The target is GrpE from Gammaproteobacteria, the nucleotide exchange factor of the chaperone DnaK. The site combines a stretch of helix with neighbouring strands and loops, and the binder is a nanobody, numbered sequentially along its chain.

Target sequence: MSSKEQNVHEEQVSKEKEGMESVMNESQEQVKSEDAQAEFDAQAELVQALARVDELEKQLQQSQKTEREAMIRAQAEIENIRRRTQQDVEKAHKFALEKFSNELLPVLDNLERALSAADHENEQMQPMIEGLELTLKSFLDAVRKFGIEVVEEKNVAFNPEVHQAMTLIDSPEHEANHVVDVMQKGYTLNGRLLRPAMVVVSK

Starting nanobody: DVQLQASGGGSVQAGGSLRLSCVASQNVFLFKQIGWYRQVPGSQRERVALIYKMWPVYAGSVEGRFTISRDNAKNSIYLQMNNLKPEDSAVYYCRALRDKTYWGQGTQVTVSS

A model of the two together, with the target as the first chain:
Amino acid sequence: MSSKEQNVHEEQVSKEKEGMESVMNESQEQVKSEDAQAEFDAQAELVQALARVDELEKQLQQSQKTEREAMIRAQAEIENIRRRTQQDVEKAHKFALEKFSNELLPVLDNLERALSAADHENEQMQPMIEGLELTLKSFLDAVRKFGIEVVEEKNVAFNPEVHQAMTLIDSPEHEANHVVDVMQKGYTLNGRLLRPAMVVVSK
Amino acid sequence: DVQLQASGGGSVQAGGSLRLSCVASQNVFLFKQIGWYRQVPGSQRERVALIYKMWPVYAGSVEGRFTISRDNAKNSIYLQMNNLKPEDSAVYYCRALRDKTYWGQGTQVTVSS
């Protein structure tokens, strides 16, 4: 409110007379008006305060609803993560030995290589040959306990999931597309291929 | 019923090379073992080199100098003999093992000093 609103100067006699009457009337109207204005302002503040309380209560209810829905969603996500994590742990446990198992394959190959080079007709070598055979069997039995299986079967249909053909030969004793001989044994770990068997296949 | 025909022998000076061949009447991948033996008169045949499955096996005296290989298309095995020494002189025999042992005819290798 600028001083202009109340800057009705008592600068002139006629304005001073109207000003005195106006001042008297304004004083009485001003007193009555101030009481009515104060009552109106108090009612307006009360109405505004009640409206604000109602709005805050609605905002609180909406916030509580949003928090509950977020908590439910978070609990569902936690359960999904727990389920996926359990599956991942089971998968990791099942295949945990893959790298180690691949490093063991040359040992199995070298045991077979030693047996292949042995003179099986030499009776003086028989105790050593038998020892190597038992060692290979024991090794295969041990790794089988951990899910390693050998691919060594002959006279079976060629299966590219576990076999790799080295060469094709004519073999009248075999049906076409059959494993004639296993040149290097293959291995799986819990059904997963570690190394294909290297085979000779019939035409 | 398995026939083995060895060839490629001859005379060579020490440090020289020879390549022996053995042609089989059947595919060479059908044998459990196939390779080379040698014999000096008055001695037993000794193993020189053989192939079992995918693995070549050499006598210690020839390792690093001799190489054995297979050729399925020709039903053959070969013995590449490098850096020959007079003690390599012998009759060389091709040997294959399947249901029993089969021997080829010998081929003479003579290494002069």
């Amino acid at each position: 409110m600028s001083s202009k609103e109340q800057n009705v100067h008592e600068e002139q006699v006629s304005k001073e007379k109207e000003g005195m009457e106006s001042v008297m009337n304004e004083s009485q109207e001003q007193v009555k008006s101030e009481d009515a204005q104060a009552e109106f302002d108090a009612q307006a503040e009360l109405v505004q305060a009640l409206a604000r309380v109602d709005e805050l209560e609605k905002q609180l209810q909406q916030s509580q609803k949003t928090e509950r829905e977020a908590m439910i969603r978070a609990q569902a996500e936690i359960e999904n993560i727990r389920r996926r994590t359990q599956q991942d742990v089971e998968k990791a446990h099942k295949f945990a030995l893959e790298k180690f198992s691949n490093e063991l394959l040359p040992v199995l190959d070298n045991l077979e290589r030693a047996l292949s080079a042995a003179d099986h007709e030499n009776e003086q070598m028989q105790p050593m040959i038998e020892g190597l055979e038992l060692t290979l069997k024991s090794f295969l039995d041990a790794v089988r306990k951990f899910g390693i299986e050998v691919v060594e079967e002959k006279n079976v249909a060629f299966n590219p999931e576990v076999h790799q053909a080295m060469t094709l030969i004519d073999s009248p004793e075999h049906e076409a597309n059959h494993v004639v001989d296993v040149m290097q044994k293959g291995y799986t770990l819990n059904g997963r291929l570690l190394r294909p068997a290297m085979v000779v296949v019939s035409k | 019923d398995v026939q083995l025909q060895a060839s490629g022998g001859g005379s060579v000076q020490a440090g020289g090379s020879l390549r022996l061949s053995c042609v089989a009447s059947q595919n060479v991948f059908l044998f459990k073992q196939i390779g080379w033996y040698r014999q000096v008169p008055g001695s037993q045949r000794e193993r020189v080199a053989l192939i079992y499955k995918m693995w070549p096996v050499y006598a210690g005296s020839v390792e690093g100098r001799f190489t054995i290989s297979r050729d399925n298309a020709k039903n053959s095995i070969y013995l590449q003999m490098n850096n020959l020494k007079p003690e390599d002189s012998a009759v060389y025999y091709c040997r294959a093992l399947r249901d029993k042992t089969y021997w080829g005819q010998g081929t003479q290798v003579t290494v002069s000093s």

The target's helix presents Asp109, Glu112, Arg113, Ser116 and Ala117, while the strand region offers Met166, Thr167, Ile169, Asp181 through Gln184, and Val200. Every structure and binding effect here comes from computation, not experiment. Each round mutates the baseline, the best design so far.

Problem: Do Gln33 to Ile and Lys53 to Tyr push the binder's affinity up or down?

Solution: Far down, by prediction. In CDR1, Gln33 only grazes target Ser116, but CDR2's Lys53 forms a salt bridge with target Asp181, hydrogen-bonds to the Val182 backbone and rests against Met183. Tyrosine cannot supply that charge, a plausible cost, though the variant has no reliable pose to inspect.

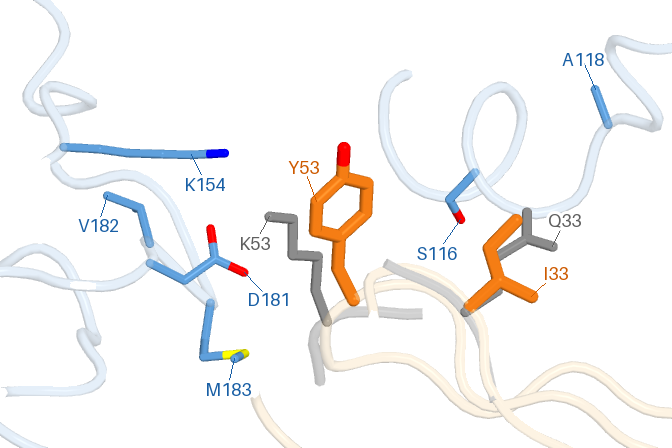
Lys53 to Tyr and Gln33 to Ile, overlaid on the earlier pose near target Ser116, Asp181 and Met183, with old side chains gray, new ones orange and target residues blue. Each close-up shows one of several predicted models, with close polar atoms joined by dashes; the text goes by what most predictions agree on, which may be fewer bonds.

Problem: Would Tyr52 to Phe with Arg98 to Pro count as affinity maturation?

Solution: No, predicted affinity erodes. Tyr52 in CDR2 lies against target Ser116, and Arg98 in CDR3 pairs with target Glu173. The mutations remove a hydroxyl and a charge and constrain the backbone, but with the pose uncertain, the cause stays open.

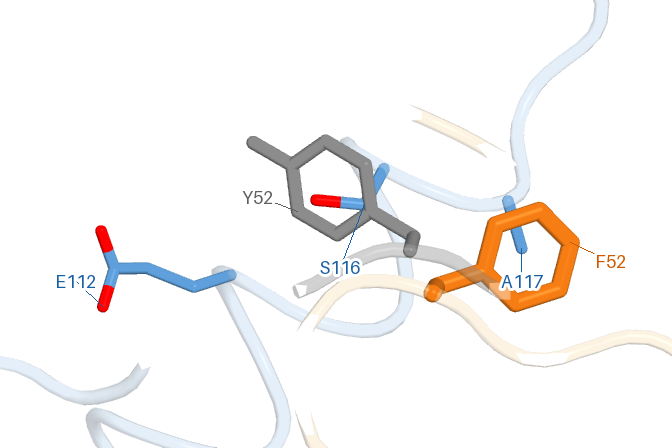
Tyr52 to Phe beside target Glu112, Ser116 and Ala117.

Problem: Say what Pro56 to Gly and Arg98 to Tyr do to the interaction with the target.

Solution: Nothing notable; the modelled interaction holds. Pro56 in CDR2 has no steady contact, and glycine just brushes target Arg113. Tyr98 gives up the salt bridge and hardly reaches Glu173, which suggests that this charge pair is dispensable.

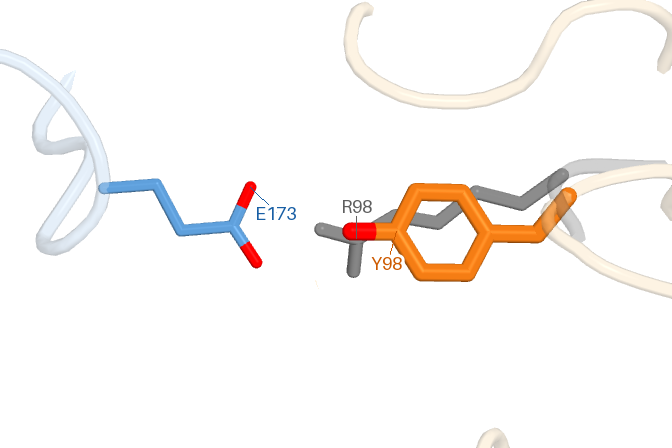
Arg98 to Tyr beside target Glu173.

Problem: Is the variant with Tyr52 to Glu and Val57 to Ile worse at binding than the baseline?

Solution: No, they are predicted to be comparable. Glu52 still leans on target Ser116, so that contact needs no ring. In CDR2, Ile57 keeps valine's contact with target Ala117 and adds Ser116, for no net gain.

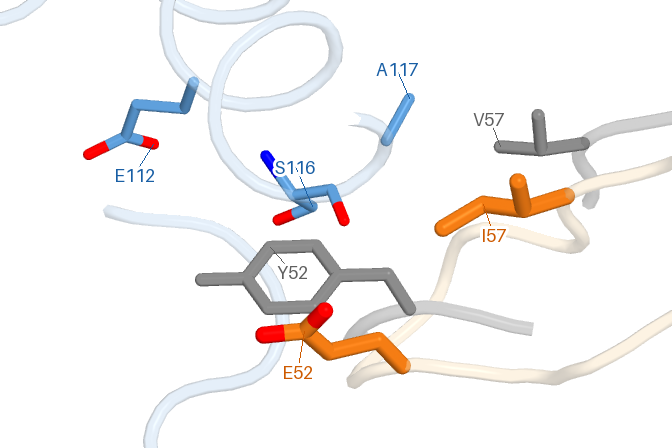
Val57 to Ile and Tyr52 to Glu near target Glu112, Ser116 and Ala117.

Problem: How do Asn27 to Gly and Tyr52 to Met affect the thermodynamic favourability of binding?

Solution: It falls sharply in the prediction. Glycine removes the CDR1 side chain that sits against target Ile169, and methionine puts a flexible, nonpolar chain where tyrosine meets Ser116. No trustworthy pose emerges, and either mutation could be responsible.

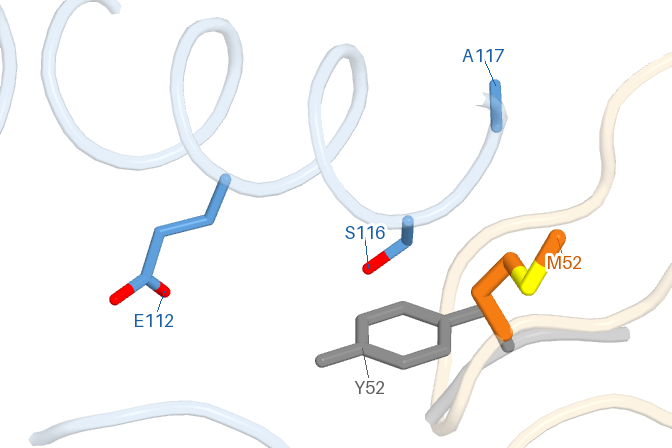
Tyr52 to Met near target Glu112, Ser116 and Ala117.

Problem: Could you tell me whether Leu30 to Ile and Tyr52 to Trp improve affinity?

Solution: No, computed affinity drops. Leu30 in CDR1 also touches target Ile169, and isoleucine shifts its branch toward the backbone. Tryptophan may crowd the helix near Ser116, but the pose is too uncertain to say.

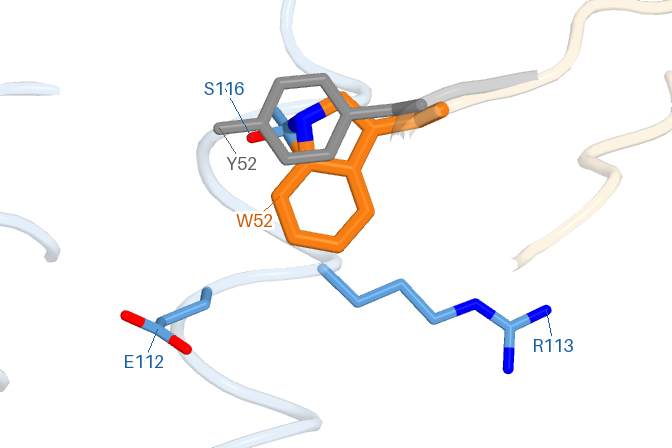
Tyr52 to Trp near target Glu112, Arg113 and Ser116.

Problem: Which way do Phe29 to Met and Trp55 to Lys push affinity?

Solution: Steeply down, in the model. Phe29 in CDR1 covers target Thr167, Met183 and Val200, while Trp55 in CDR2 spans Asp109, Glu112 and Arg113. The variant finds no dependable pose, perhaps because flexible chains replace two broad rings at once.

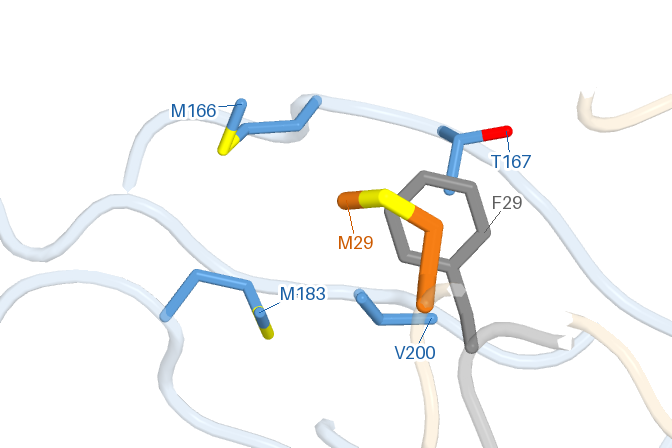
Phe29 to Met among target Met166, Thr167, Met183 and Val200.

Problem: Would Val57 to Glu be considered an affinity-maturing mutation?

Solution: Yes, it matures predicted affinity. Valine touches only target Ala117; glutamate keeps that contact, lies along Arg113 and forms a salt bridge with it. Since the mutation comes alone, the gain is its own, most likely through the complementary charge. Glu57 joins the baseline.

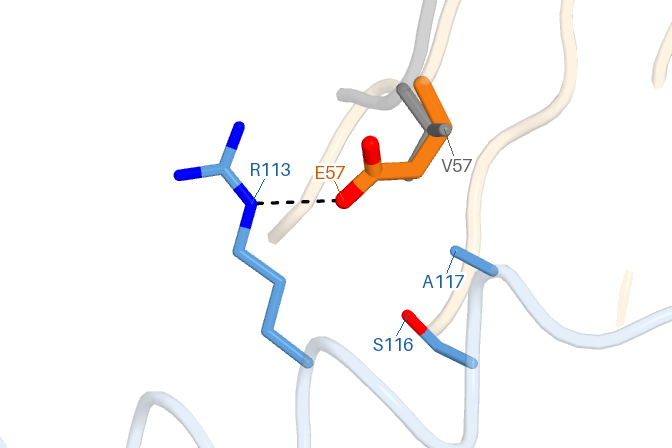
Val57 to Glu near target Arg113, Ser116 and Ala117.

Problem: Say what Lys53 to Gly and Glu57 to Phe do to the interaction.

Solution: They loosen it greatly, by prediction, leaving no credible pose. Neither new residue is charged, so the salt bridges to target Asp181 and Arg113 cannot form. That double loss is a likely explanation.

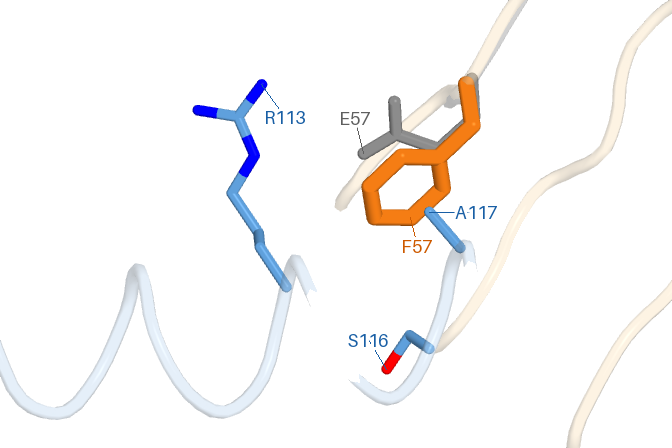
Glu57 to Phe near target Arg113, Ser116 and Ala117.

Problem: Does the variant with Tyr52 to Trp and Trp55 to Tyr bind worse than the baseline?

Solution: Yes, it is predicted to be worse. Trp52 keeps the contact with target Ser116. Tyr55 hydrogen-bonds to Asp109 and still touches Arg113, but loses Glu112, so the smaller ring may cover the helix less well. Elsewhere, binder Phe29 gains target Met166, while binder Arg95 loses a salt bridge to Glu121.

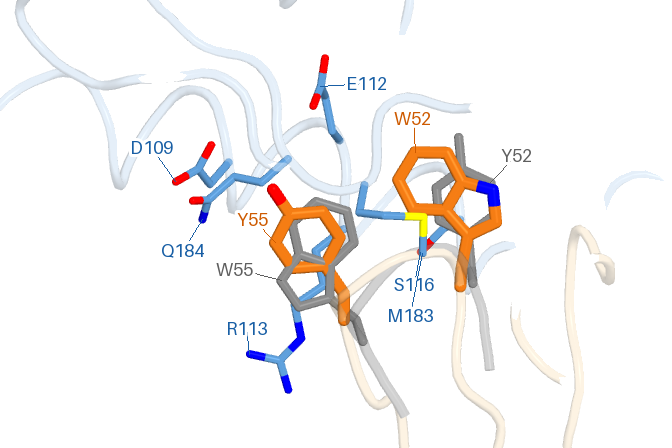
Trp55 to Tyr and Tyr52 to Trp near target Asp109, Glu112, Arg113 and Ser116.

Problem: How is the favourability of binding affected by Leu30 to Phe and Met54 to Val?

Solution: The computed favourability goes down. Phe30 still meets target Ile169, and Val54 in CDR2 retains Met166, Met183 and Gln184, so the local contacts explain little. A subtle shift may be responsible: binder Phe29 gains Met166, but Lys53 loses its Asp181 salt bridge and framework Arg47 its hydrogen bond to the Ala117 backbone.

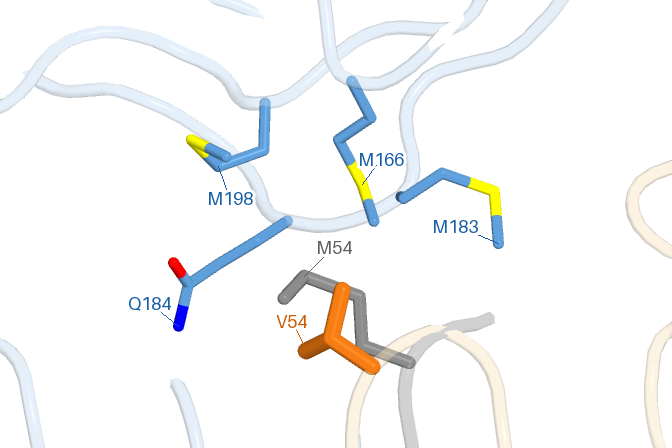
Met54 to Val among target Met166, Met183, Gln184 and Met198.

Problem: I'd be obliged if you could tell me whether Leu50 to Asn and Trp55 to Glu improve affinity.

Solution: No, predicted affinity drops heavily, with no settled pose. Leu50 in CDR2 has no steady target contact, though it may support the loop. Glu55 replaces a ring with a negative charge where target Asp109 and Glu112 could repel it.

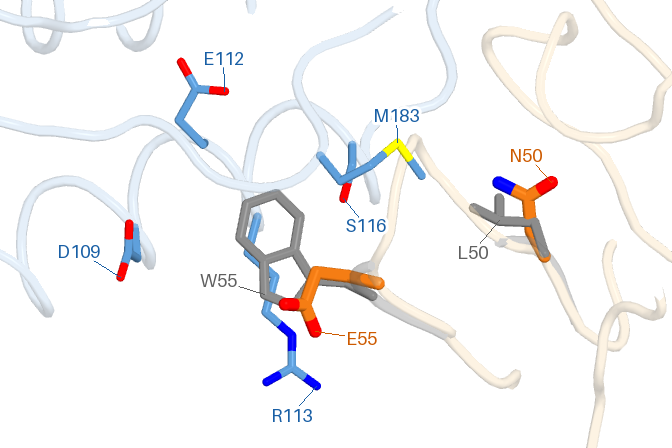
Trp55 to Glu and Leu50 to Asn, overlaid on the earlier pose near target Asp109, Glu112 and Arg113.

Problem: I'd welcome your opinion on whether Met54 to Ile and Pro56 to Ile push affinity up or down.

Solution: Up, by a large predicted margin, and both enter the baseline. Ile54 touches the same target Met166, Met183 and Gln184, and Ile56, like proline, only skims Arg113. Binder Gln33 and Tyr52 gain hydrogen bonds to the Ala117 backbone and Arg113 respectively, while Arg47 and Arg95 lose their links to Ala117 and Glu121. The loop may seat better, but the contacts do not explain so large a gain, and neither mutation can claim it alone.

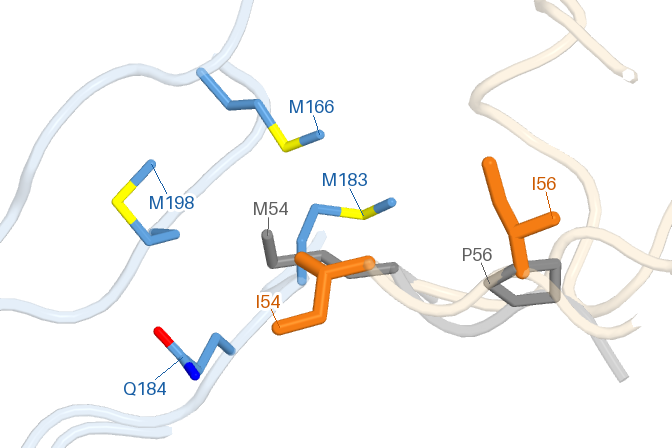
Met54 to Ile and Pro56 to Ile, with target Met166, Met183, Gln184 and Met198.

Problem: Would Ile54 to Leu with Glu57 to Lys mature affinity?

Solution: No, modelled affinity erodes. Leu54 keeps both target methionines but loses Gln184. Lys57 makes no steady contact, as expected of a positive charge facing Arg113. Binder Phe29 gains Met183, but Trp55 slips off Asp109 and Glu112, and framework Asn72 loses a hydrogen bond to the Leu168 backbone.

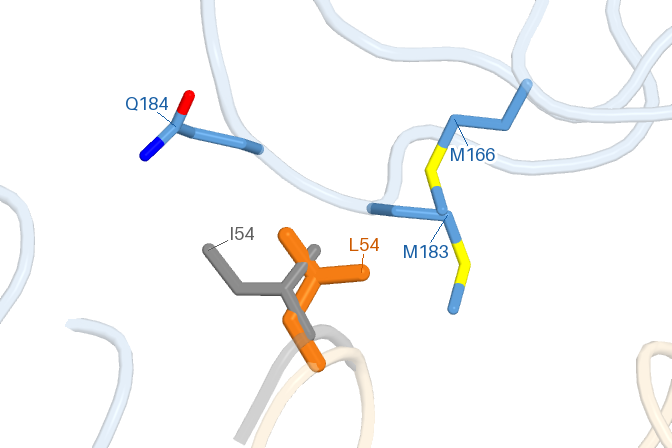
Ile54 to Leu among target Met166, Met183 and Gln184.

Problem: Say what Trp55 to Glu, on its own, does to the interaction.

Solution: It loosens the predicted interaction severely. Glutamate still touches target Arg113 but loses Asp109 and Glu112. This isolates position 55 as critical, probably because the ring covers a stretch of helix whose acids repel glutamate.

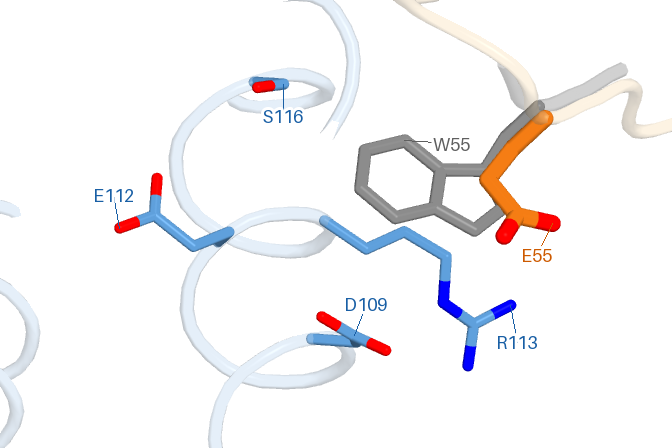
Trp55 to Glu near target Asp109, Glu112, Arg113 and Ser116.

Problem: Is the variant with Tyr52 to Ala and Lys100 to Arg worse at binding than the baseline?

Solution: No, it is predicted to be better, and both mutations are kept. Ala52 retains target Ser116 but gives up Ala117 and Arg113, hydrogen bond included. In CDR3, Lys100 grazes target Glu121, whereas arginine has no steady contact. Binder Leu50 now reaches Ala117, Trp55 reaches Ser116, and Arg47 replaces Gln33 in bonding to the Ala117 backbone. Alanine may let its neighbours approach the helix, though its effect is not isolated.

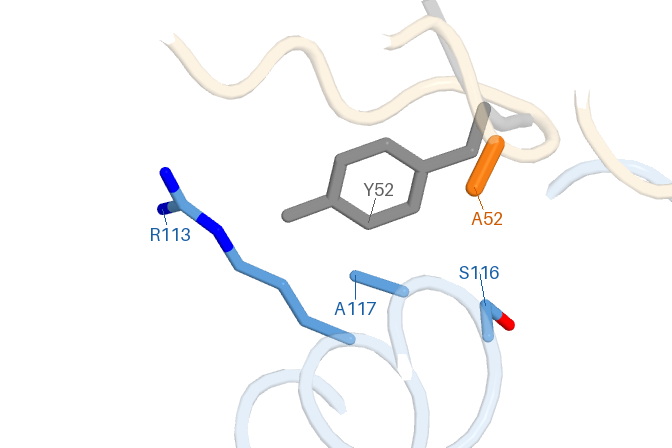
Tyr52 to Ala near target Arg113, Ser116 and Ala117.

This design is the best overall, carrying Ala52, Ile54, Ile56, Glu57 and Arg100. It is predicted to bind far better than the start, with a confidently modelled interface.

Final nanobody: DVQLQASGGGSVQAGGSLRLSCVASQNVFLFKQIGWYRQVPGSQRERVALIAKIWIEYAGSVEGRFTISRDNAKNSIYLQMNNLKPEDSAVYYCRALRDRTYWGQGTQVTVSS

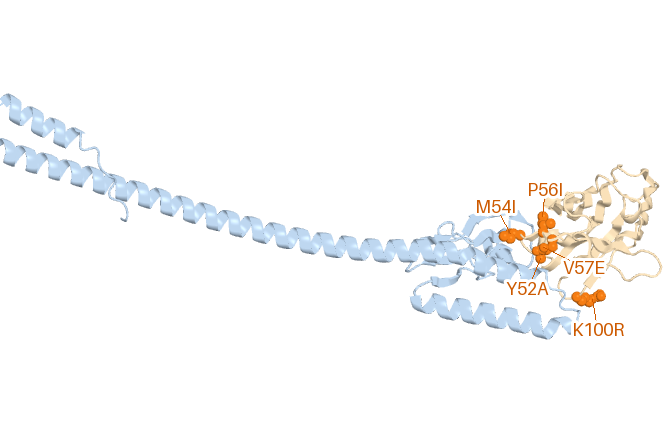
The final complex, with the target pale blue, the binder pale orange and side chains that differ from the start as orange spheres.

What, then, does this target want? The predictions favor a CDR2 that bridges helix and strands. The clearest evidence supports tryptophan at binder position 55, across target Asp109, Glu112 and Arg113, and glutamate at 57, paired with Arg113. Evidence from paired mutations favors lysine at 53 for target Asp181, isoleucine at 54 against Met166, Met183 and Gln184 together with isoleucine at 56, and a small residue at 52. In CDR1, the favored design keeps Phe29 on target Thr167 and Val200, with Asn27 and Leu30 on Ile169.

Above all, the predictions discourage an acid at 55. More tentatively, they argue against removing the charge at 53, reversing it at 57, or placing Phe, Met or Trp at 52.